The target was a 2'-5' RNA ligase superfamily protein from Microbacterium.

Target sequence: MPSSSSPDRYCVVALLASMEVGDRVDRRVWPAHVTLASNFCTEASVADLVEILREVPADQPVTFRVGGTAMFGQQQDIAVRLVESSRADHLHGVLVDRLHQLPGFAADEPAFWGEGFRAHLTLGPVVDAAEGEILRSTRIGIARIDGAEAELVAALEIG

Starting minibinder sequence: SKEEDERVISGVKNFTYAAMKMKLSEEQYKEIYEFLLSILEKAGLKGSPVAMAYLQPFREPVI

Modelled complex:
């Protein structure tokens, strides 16, 4: 039976601030994070996504070196700090390989995946970091996107 | 000048913090976004990530 409704939407993030599974947030004021897999839809369950997340090496935190500022988005209106992390680049590659195999997978912005992946911290009134700063994430989360809100539906402790 | 830019950014910052304490409709968020964006554009600051970061709470969340 063909679906007449949109599948659920998710993203995968390295968390840099406190957020508990079950928390819902306004995406305009999302706690500090670095996106590892940008918004996508899939017919797969949260349990399927968790199994993929468990394939991520969990022996070390993800560290990021904060770089310069840039403007992202189709209108170049999203202020970010670029961050450098070979581990984050590797994790993105693993996620690309596994997530693209999921039933009904479609990225909202395919240009942000694979070779277009640029790890960054989206800036806001309370979210910033200094160039040269080292940030550490000990949790990778899966967030379900619900309009302007997101819910953390799973998290993996790392390091 | 740098001093003039800093005054504009401070004004936008103060406006943003005040507005973040309000419960607003999606239409009001869009109106605020366009208003603040116009202020930055007139000041030549649309290319400033520091200035633009203060508009983030009113922008459609796409990443």
């Amino acid at each position: 039976m063909p679906s007449s409704s949109s599948p659920d939407r998710y993203c995968v993030v390295a968390l840099l601030a406190s957020m508990e599974v079950g928390d819902r947030v306004d995406r305009r004021v999302w706690p500090a994070h670095v996106t590892l897999a940008s918004n996508f839809c899939t017919e797969a369950s949260v349990a399927d996504l968790v199994e993929i997340l468990r394939e991520v090496p969990a022996d070390q935190p993800v560290t990021f070196r904060v770089g310069g500022t840039a403007m992202f988005g189709q209108q170049q209106d999203i202020a970010v700090r670029l961050v450098e992390s070979s581990r984050a680049d590797h994790l993105h590659g693993v996620l690309v390989d596994r997530l693209h195999q999921l039933p009904g997978f479609a990225a909202d912005e395919p240009a942000f995946w694979g070779e277009g992946f640029r790890a960054h911290l989206t800036l806001g009134p309370v979210v910033d970091a200094a160039e040269g700063e080292i940030l550490r994430s000990t949790r990778i989360g899966i967030a379900r996107i619900d309009g302007a809100e997101a819910e953390l539906v799973a998290a993996l402790e790392i390091g | 000048s740098k001093e003039e830019d800093e005054r504009v950014i401070s004004g936008v910052k103060n406006f943003t913090y005040a507005a973040m304490k309000m419960k607003l409709s999606e239409e009001q968020y869009k109106e605020i976004y366009e208003f603040l964006l116009s202020i930055l554009e007139k000041a030549g600051l649309k290319g400033s990530p520091v200035a633009m970061a203060y508009l983030q709470p009113f922008r459609e969340p796409v990443i």

Nothing here was measured: every structure and every effect on binding is a computed prediction.

## Round 1: P61Y/I63L

We began with P61Y/I63L, in the binder's C-terminal loop, and got a far poorer predicted binder. Pro61 had rested against the target's Arg27, Arg28 and Ala148, its backbone hydrogen bonded to Arg27, while Ile63 lay against target Ile78. The variant could not be placed reliably. Perhaps proline's rigid ring had shaped the loop, but either mutation could have been responsible. The starting design remained the current lead.

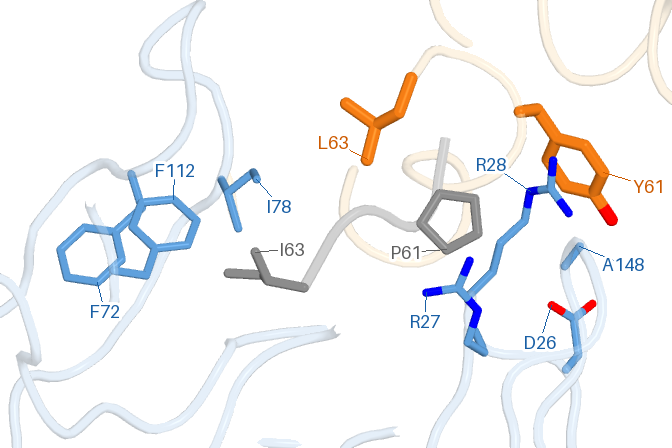
P61Y/I63L laid onto the earlier pose near target Arg27, Arg28, Ile78 and Ala148, with old side chains gray, new ones orange and target residues blue. In every panel, a dashed line is a polar contact in that particular model; a bond that most other predictions lack is treated as absent in the text.

## Round 2: Y54S/P57Y

Y54S/P57Y, in the binder's third helix, made a poorer predicted binder and was dropped. Both original rings had leaned on the target's Pro125, and without them no dependable binding position emerged. A small polar serine and a bulky tyrosine may together have spoiled the fit around that nonpolar residue.

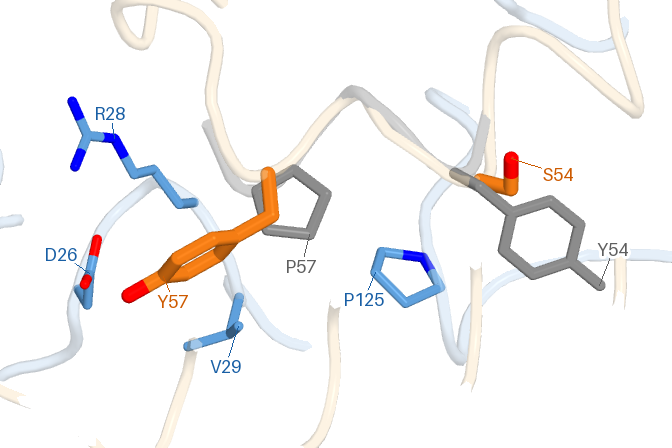
Y54S/P57Y beside target Arg28, Val29 and Pro125.

## Round 3: Y29K/Q56W

Y29K/Q56W produced a better predicted binder, which became the current lead. In the binder's second helix, Tyr29 had only grazed target Arg28; Lys29 formed a salt bridge with target Asp26, though it sat near Arg28's positive charge.

In the third helix, the loosely engaged Gln56 gave way to a tryptophan that covered the target's Arg28, Ile78, Thr122 and Gly124 and hydrogen bonded to Arg28's backbone. Elsewhere, binder Arg59 gained a salt bridge to target Asp77, while binder Glu26 came near the similarly charged Asp26. Charge pairing, added packing or both could explain the gain.

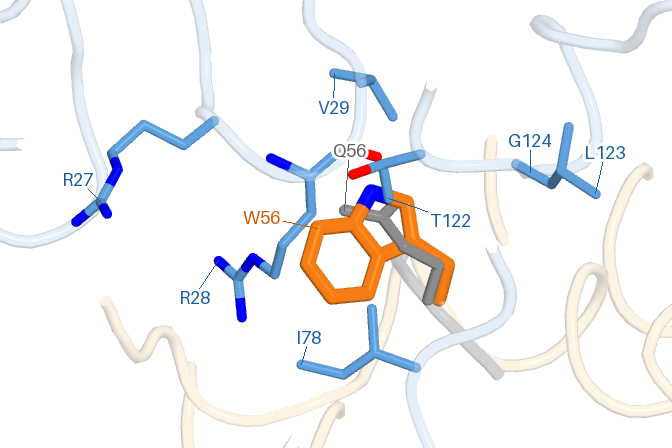
Q56W among target Arg28, Ile78, Thr122 and Gly124.

## Round 4: A53G/V62A

With A53G/V62A, the design was a poorer predicted binder than the current lead. The binder's Ala53 had nestled against target Leu123 and Gly124, which glycine merely brushed. In the terminal loop, shortening Val62 removed a faint contact with target Ile78. Glycine offers no side chain and tends to loosen helices, a plausible cause that was never tested alone.

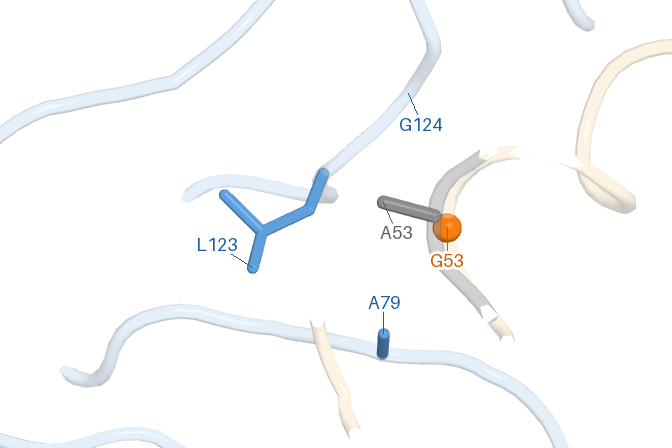
A53G facing target Ala79, Leu123 and Gly124.

## Round 5: K29N/W56T

Next came K29N/W56T, a poorer predicted binder that was set aside. Neutral Asn29 lost the salt bridge to target Asp26. Thr56 hydrogen bonded to the backbone of target Leu123, but of tryptophan's broad packing it kept only Gly124. Binder Arg59 also lost its bridge to target Asp77, so the new hydrogen bond apparently fell short of what was given up.

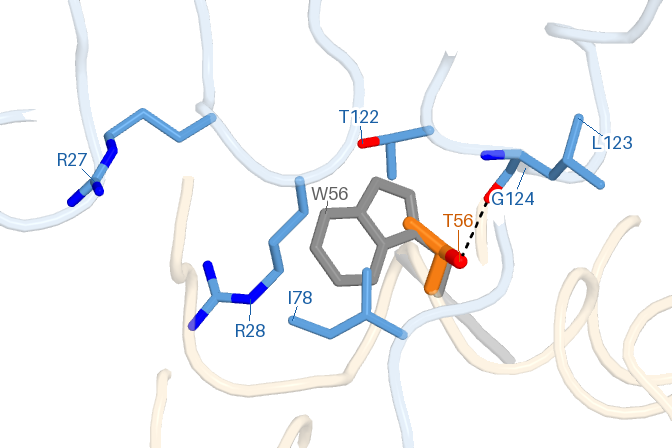
W56T near target Arg28, Ile78, Leu123 and Gly124.

## Round 6: E26Y

The single mutation E26Y gave a much poorer predicted binder. From the binder's second helix, Glu26 had formed a salt bridge with target Arg28, whereas tyrosine found no lasting partner. With nothing else mutated, this suggested that the charge pair mattered, despite the target's acidic Asp26 nearby. Glu26 stayed.

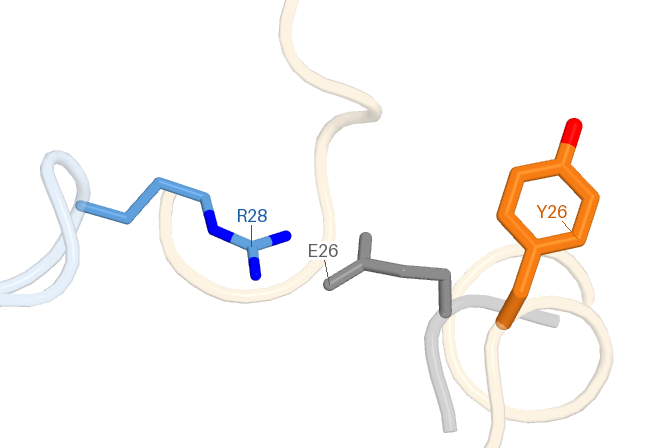
E26Y opposite target Arg28.

## Round 7: K29M/R59D

K29M/R59D left us with a far poorer predicted binder than the current lead. Binder Lys29 had paired with target Asp26, and Arg59, in the terminal loop, with target Asp77. The variant had no trustworthy placement to inspect, but removing one positive charge and reversing another probably suited those acidic partners badly.

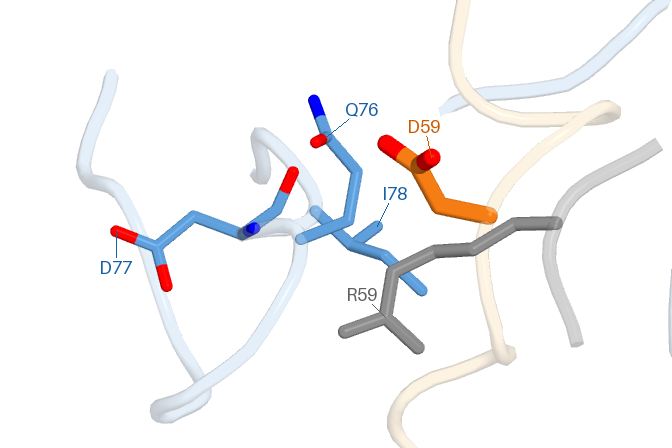
R59D beside target Gln76, Asp77 and Ile78.

## Round 8: R59M/P61R

The loop mutations R59M/P61R yielded a much poorer predicted binder and were discarded. Met59 kept the backbone hydrogen bond to target Arg28 and still lay against Asp77 and Ile78, but could not form the salt bridge. Arg61 met target Gln75 in place of proline's partners, Arg28 and Ala148. Binder Val62 picked up contacts with target Arg27 and Arg28, evidently too little compensation.

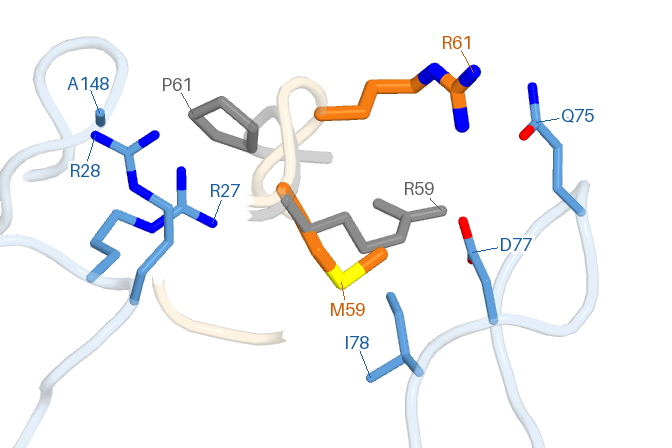
R59M/P61R with target Arg28, Gln75, Asp77, Ile78 and Ala148.

## Round 9: W56L

W56L alone made a better predicted binder and gave us a new current lead. Leu56 still pressed against target Arg28, but gave up tryptophan's hydrogen bond and its packing with target Ile78, Thr122 and Gly124. The contacts did not explain the gain. Possibly a compact, helix-friendly side chain was easier to accommodate.

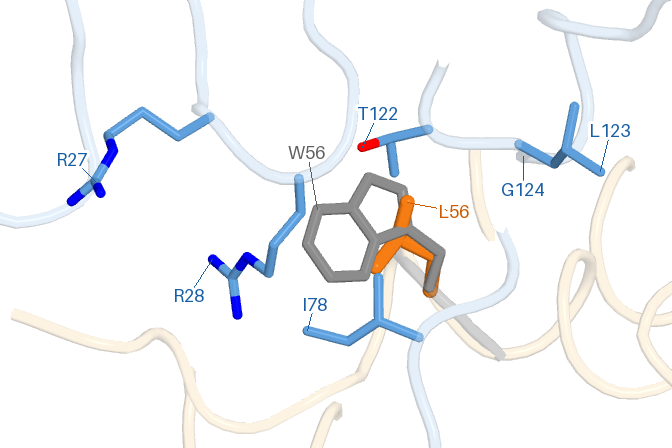
W56L among target Arg28, Ile78, Thr122 and Gly124.

## Round 10: K2E/E6K

Swapping charges in the binder's first helix with K2E/E6K gave a comparable predicted binder. Neither position held a steady contact with the target before or after, which fitted the lack of effect. The swap was not kept.

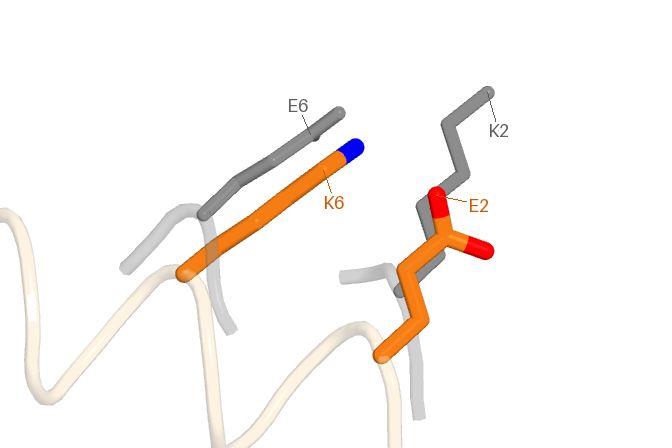
K2E/E6K, with no target residue close enough to be drawn.

## Round 11: M52R/L56D

After M52R/L56D, both in the third helix, the design was a far poorer predicted binder than the current lead. Met52 had touched target Met71 and Asp77, but arginine kept only Met71. Asp56 hardly engaged target Arg28, despite their opposite charges.

Target Asp77 also lost its hydrogen bond from binder Tyr33 and its packing and salt bridge with Arg59. New contacts, from binder Pro49 to target Ala70 and binder Arg59 to target Arg28, did not make up the difference. Charging these nonpolar positions seemed to disturb their neighbours too.

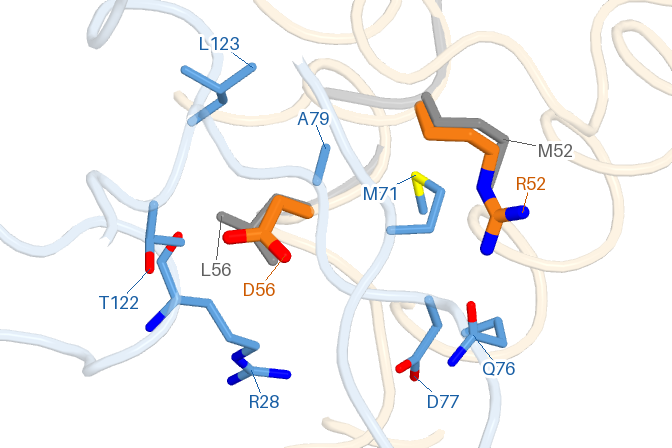
M52R/L56D near target Arg28, Met71 and Asp77.

## Round 12: G47Q

G47Q, in the loop before the binder's third helix, was neither a better nor a poorer predicted binder to any clear degree. Glycine had made no persistent contact, and glutamine only skimmed target Met71. The current lead stood.

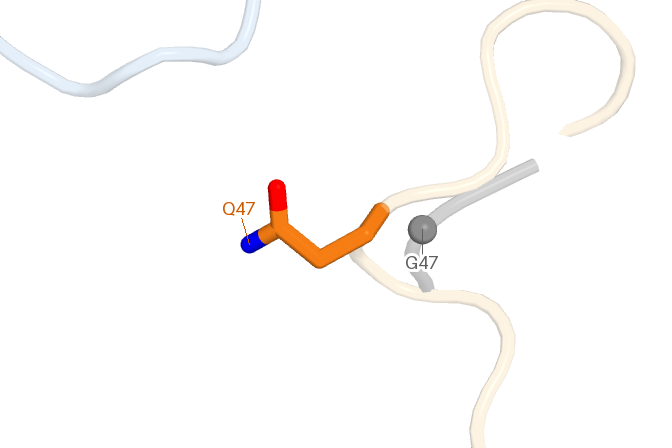
G47Q, with no target residue within drawing distance.

## Round 13: E26Q/R59L

E26Q/R59L turned out a much poorer predicted binder and was dropped. Gln26 still hydrogen bonded to target Arg28, and Leu59 still lay against target Asp77 and Ile78. However, both salt bridges were gone, along with position 59's backbone hydrogen bond to Arg28. Touching the same residues was apparently no substitute for those interactions.

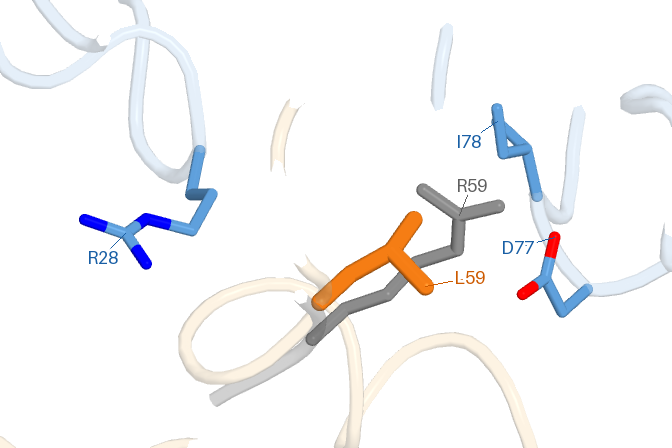
R59L beside target Arg28, Asp77 and Ile78.

## Round 14: Y54L/L56Q

Y54L/L56Q gave a roughly equivalent predicted binder, leaving the current lead in place. Leu54 took over tyrosine's packing against target Pro125, suggesting that an aromatic ring was dispensable. Gln56 traded packing against target Arg28 for a hydrogen bond to its backbone, and binder Arg59 lost its bridge to target Asp77. Gains and losses may have cancelled.

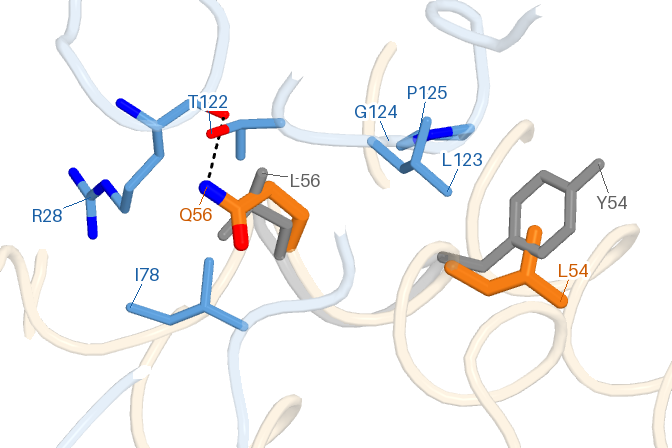
Y54L/L56Q near target Arg28, Gly124 and Pro125.

## Round 15: G47Q/A53K

From G47Q/A53K came a better predicted binder, and both mutations entered the current lead. Lys53 preserved alanine's contacts with target Leu123 and Gly124 and added a salt bridge to Asp128, as lysine's hydrocarbon stem and charged tip allow. Gln47 only brushed target Met71 and Gln76. Since G47Q alone had made little difference, A53K was the likely source of the gain.

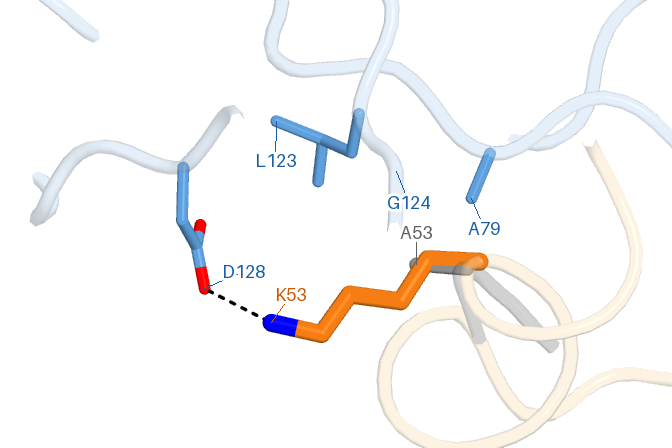
A53K facing target Leu123, Gly124 and Asp128.

## Round 16: P57E

P57E, in the third helix, resulted in a far poorer predicted binder, so proline stayed. Its ring had fitted against the target's Val29 and Pro125, and with glutamate no convincing complex emerged. This nonpolar patch probably disfavored a charge, though proline's effect on helix shape may also have counted.

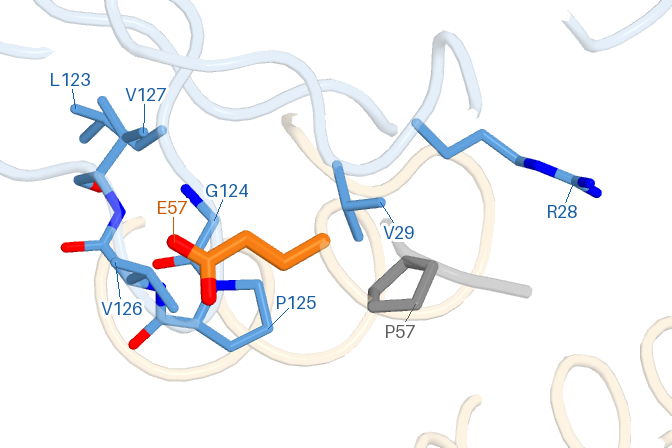
P57E laid onto the earlier pose near target Arg28, Val29 and Pro125.

## Round 17: T16I/P49A

The pair T16I/P49A was a much poorer predicted binder than the current lead. Thr16, in the first helix, had touched target Pro125, while Pro49, early in the third, sat against target Thr69 and Met71. The variant's placement was uncertain. Extra bulk at one site or the missing ring at the other could have been the cause.

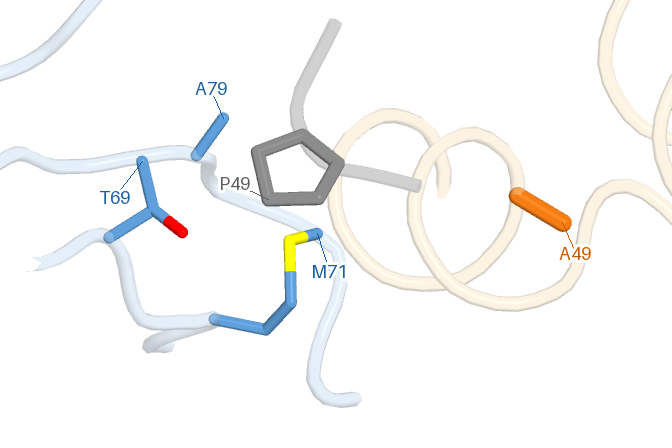
P49A laid onto the earlier pose near target Thr69, Met71 and Ala79.

## Round 18: K53A/L56R

K53A/L56R gave a far poorer predicted binder and was not kept. Ala53 still met target Leu123 and Gly124, but the bridge to Asp128 was gone. Arg56 lay against target Arg28, as leucine had, and also Thr122, while binder Ile63 lost contact with target Gly147. The missing charge pair and the crowding of two arginines may both have contributed.

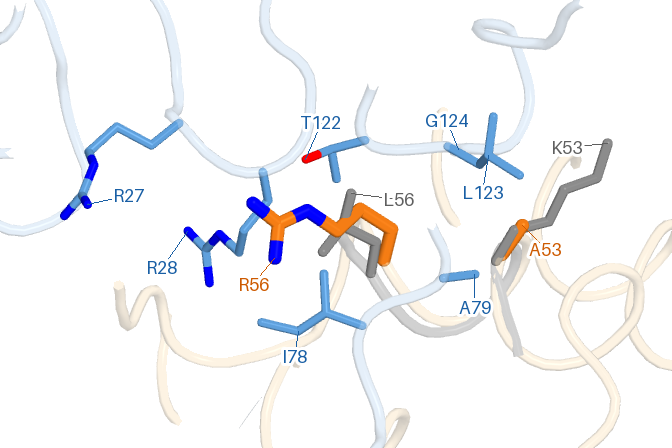
K53A/L56R among target Arg28, Thr122, Leu123 and Gly124.

## What the predictions favored

The best design came from round 15. It carried Y29K/G47Q/A53K/Q56L relative to the start and was a far better predicted binder, with a confidently modelled interface.

Final sequence: SKEEDERVISGVKNFTYAAMKMKLSEEQKKEIYEFLLSILEKAGLKQSPVAMKYLLPFREPVI

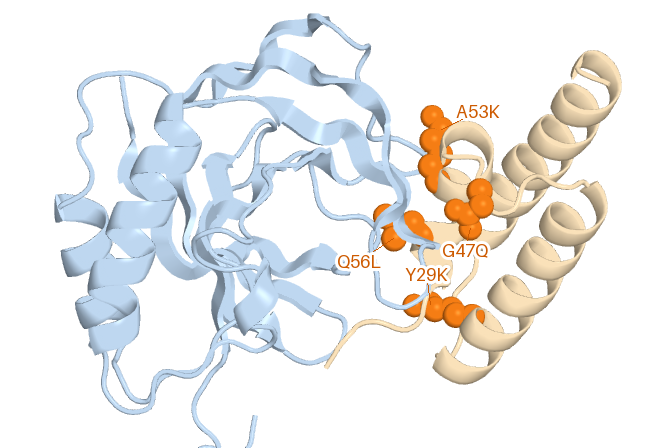
The final complex, with the target pale blue, the binder pale orange and the side chains of Y29K/G47Q/A53K/Q56L as orange spheres.

The predictions favored largely nonpolar packing around target Pro125, supplied by binder Thr16, Tyr17, Met20, Tyr54 and Pro57, with Tyr17 also hydrogen bonding to its backbone. Binder Pro49 and Met52 covered target Met71, and Pro61 rested against target Arg28 and Ala148. At binder position 56, leucine beat tryptophan, and glutamine was tolerated alongside Leu54.

Around that packing, they favored matched charges: an acid at binder position 26 for target Arg28, and bases at 29, 53 and 59 for target Asp26, Asp128 and Asp77 respectively, with binder Tyr33 also hydrogen bonding to Asp77. The evidence was clearest for Glu26 and Lys53.

They disfavored removing those charges, replacing the binder's interface prolines, putting glycine at 53, or charging 52 and 56, although most of those warnings came from paired mutations.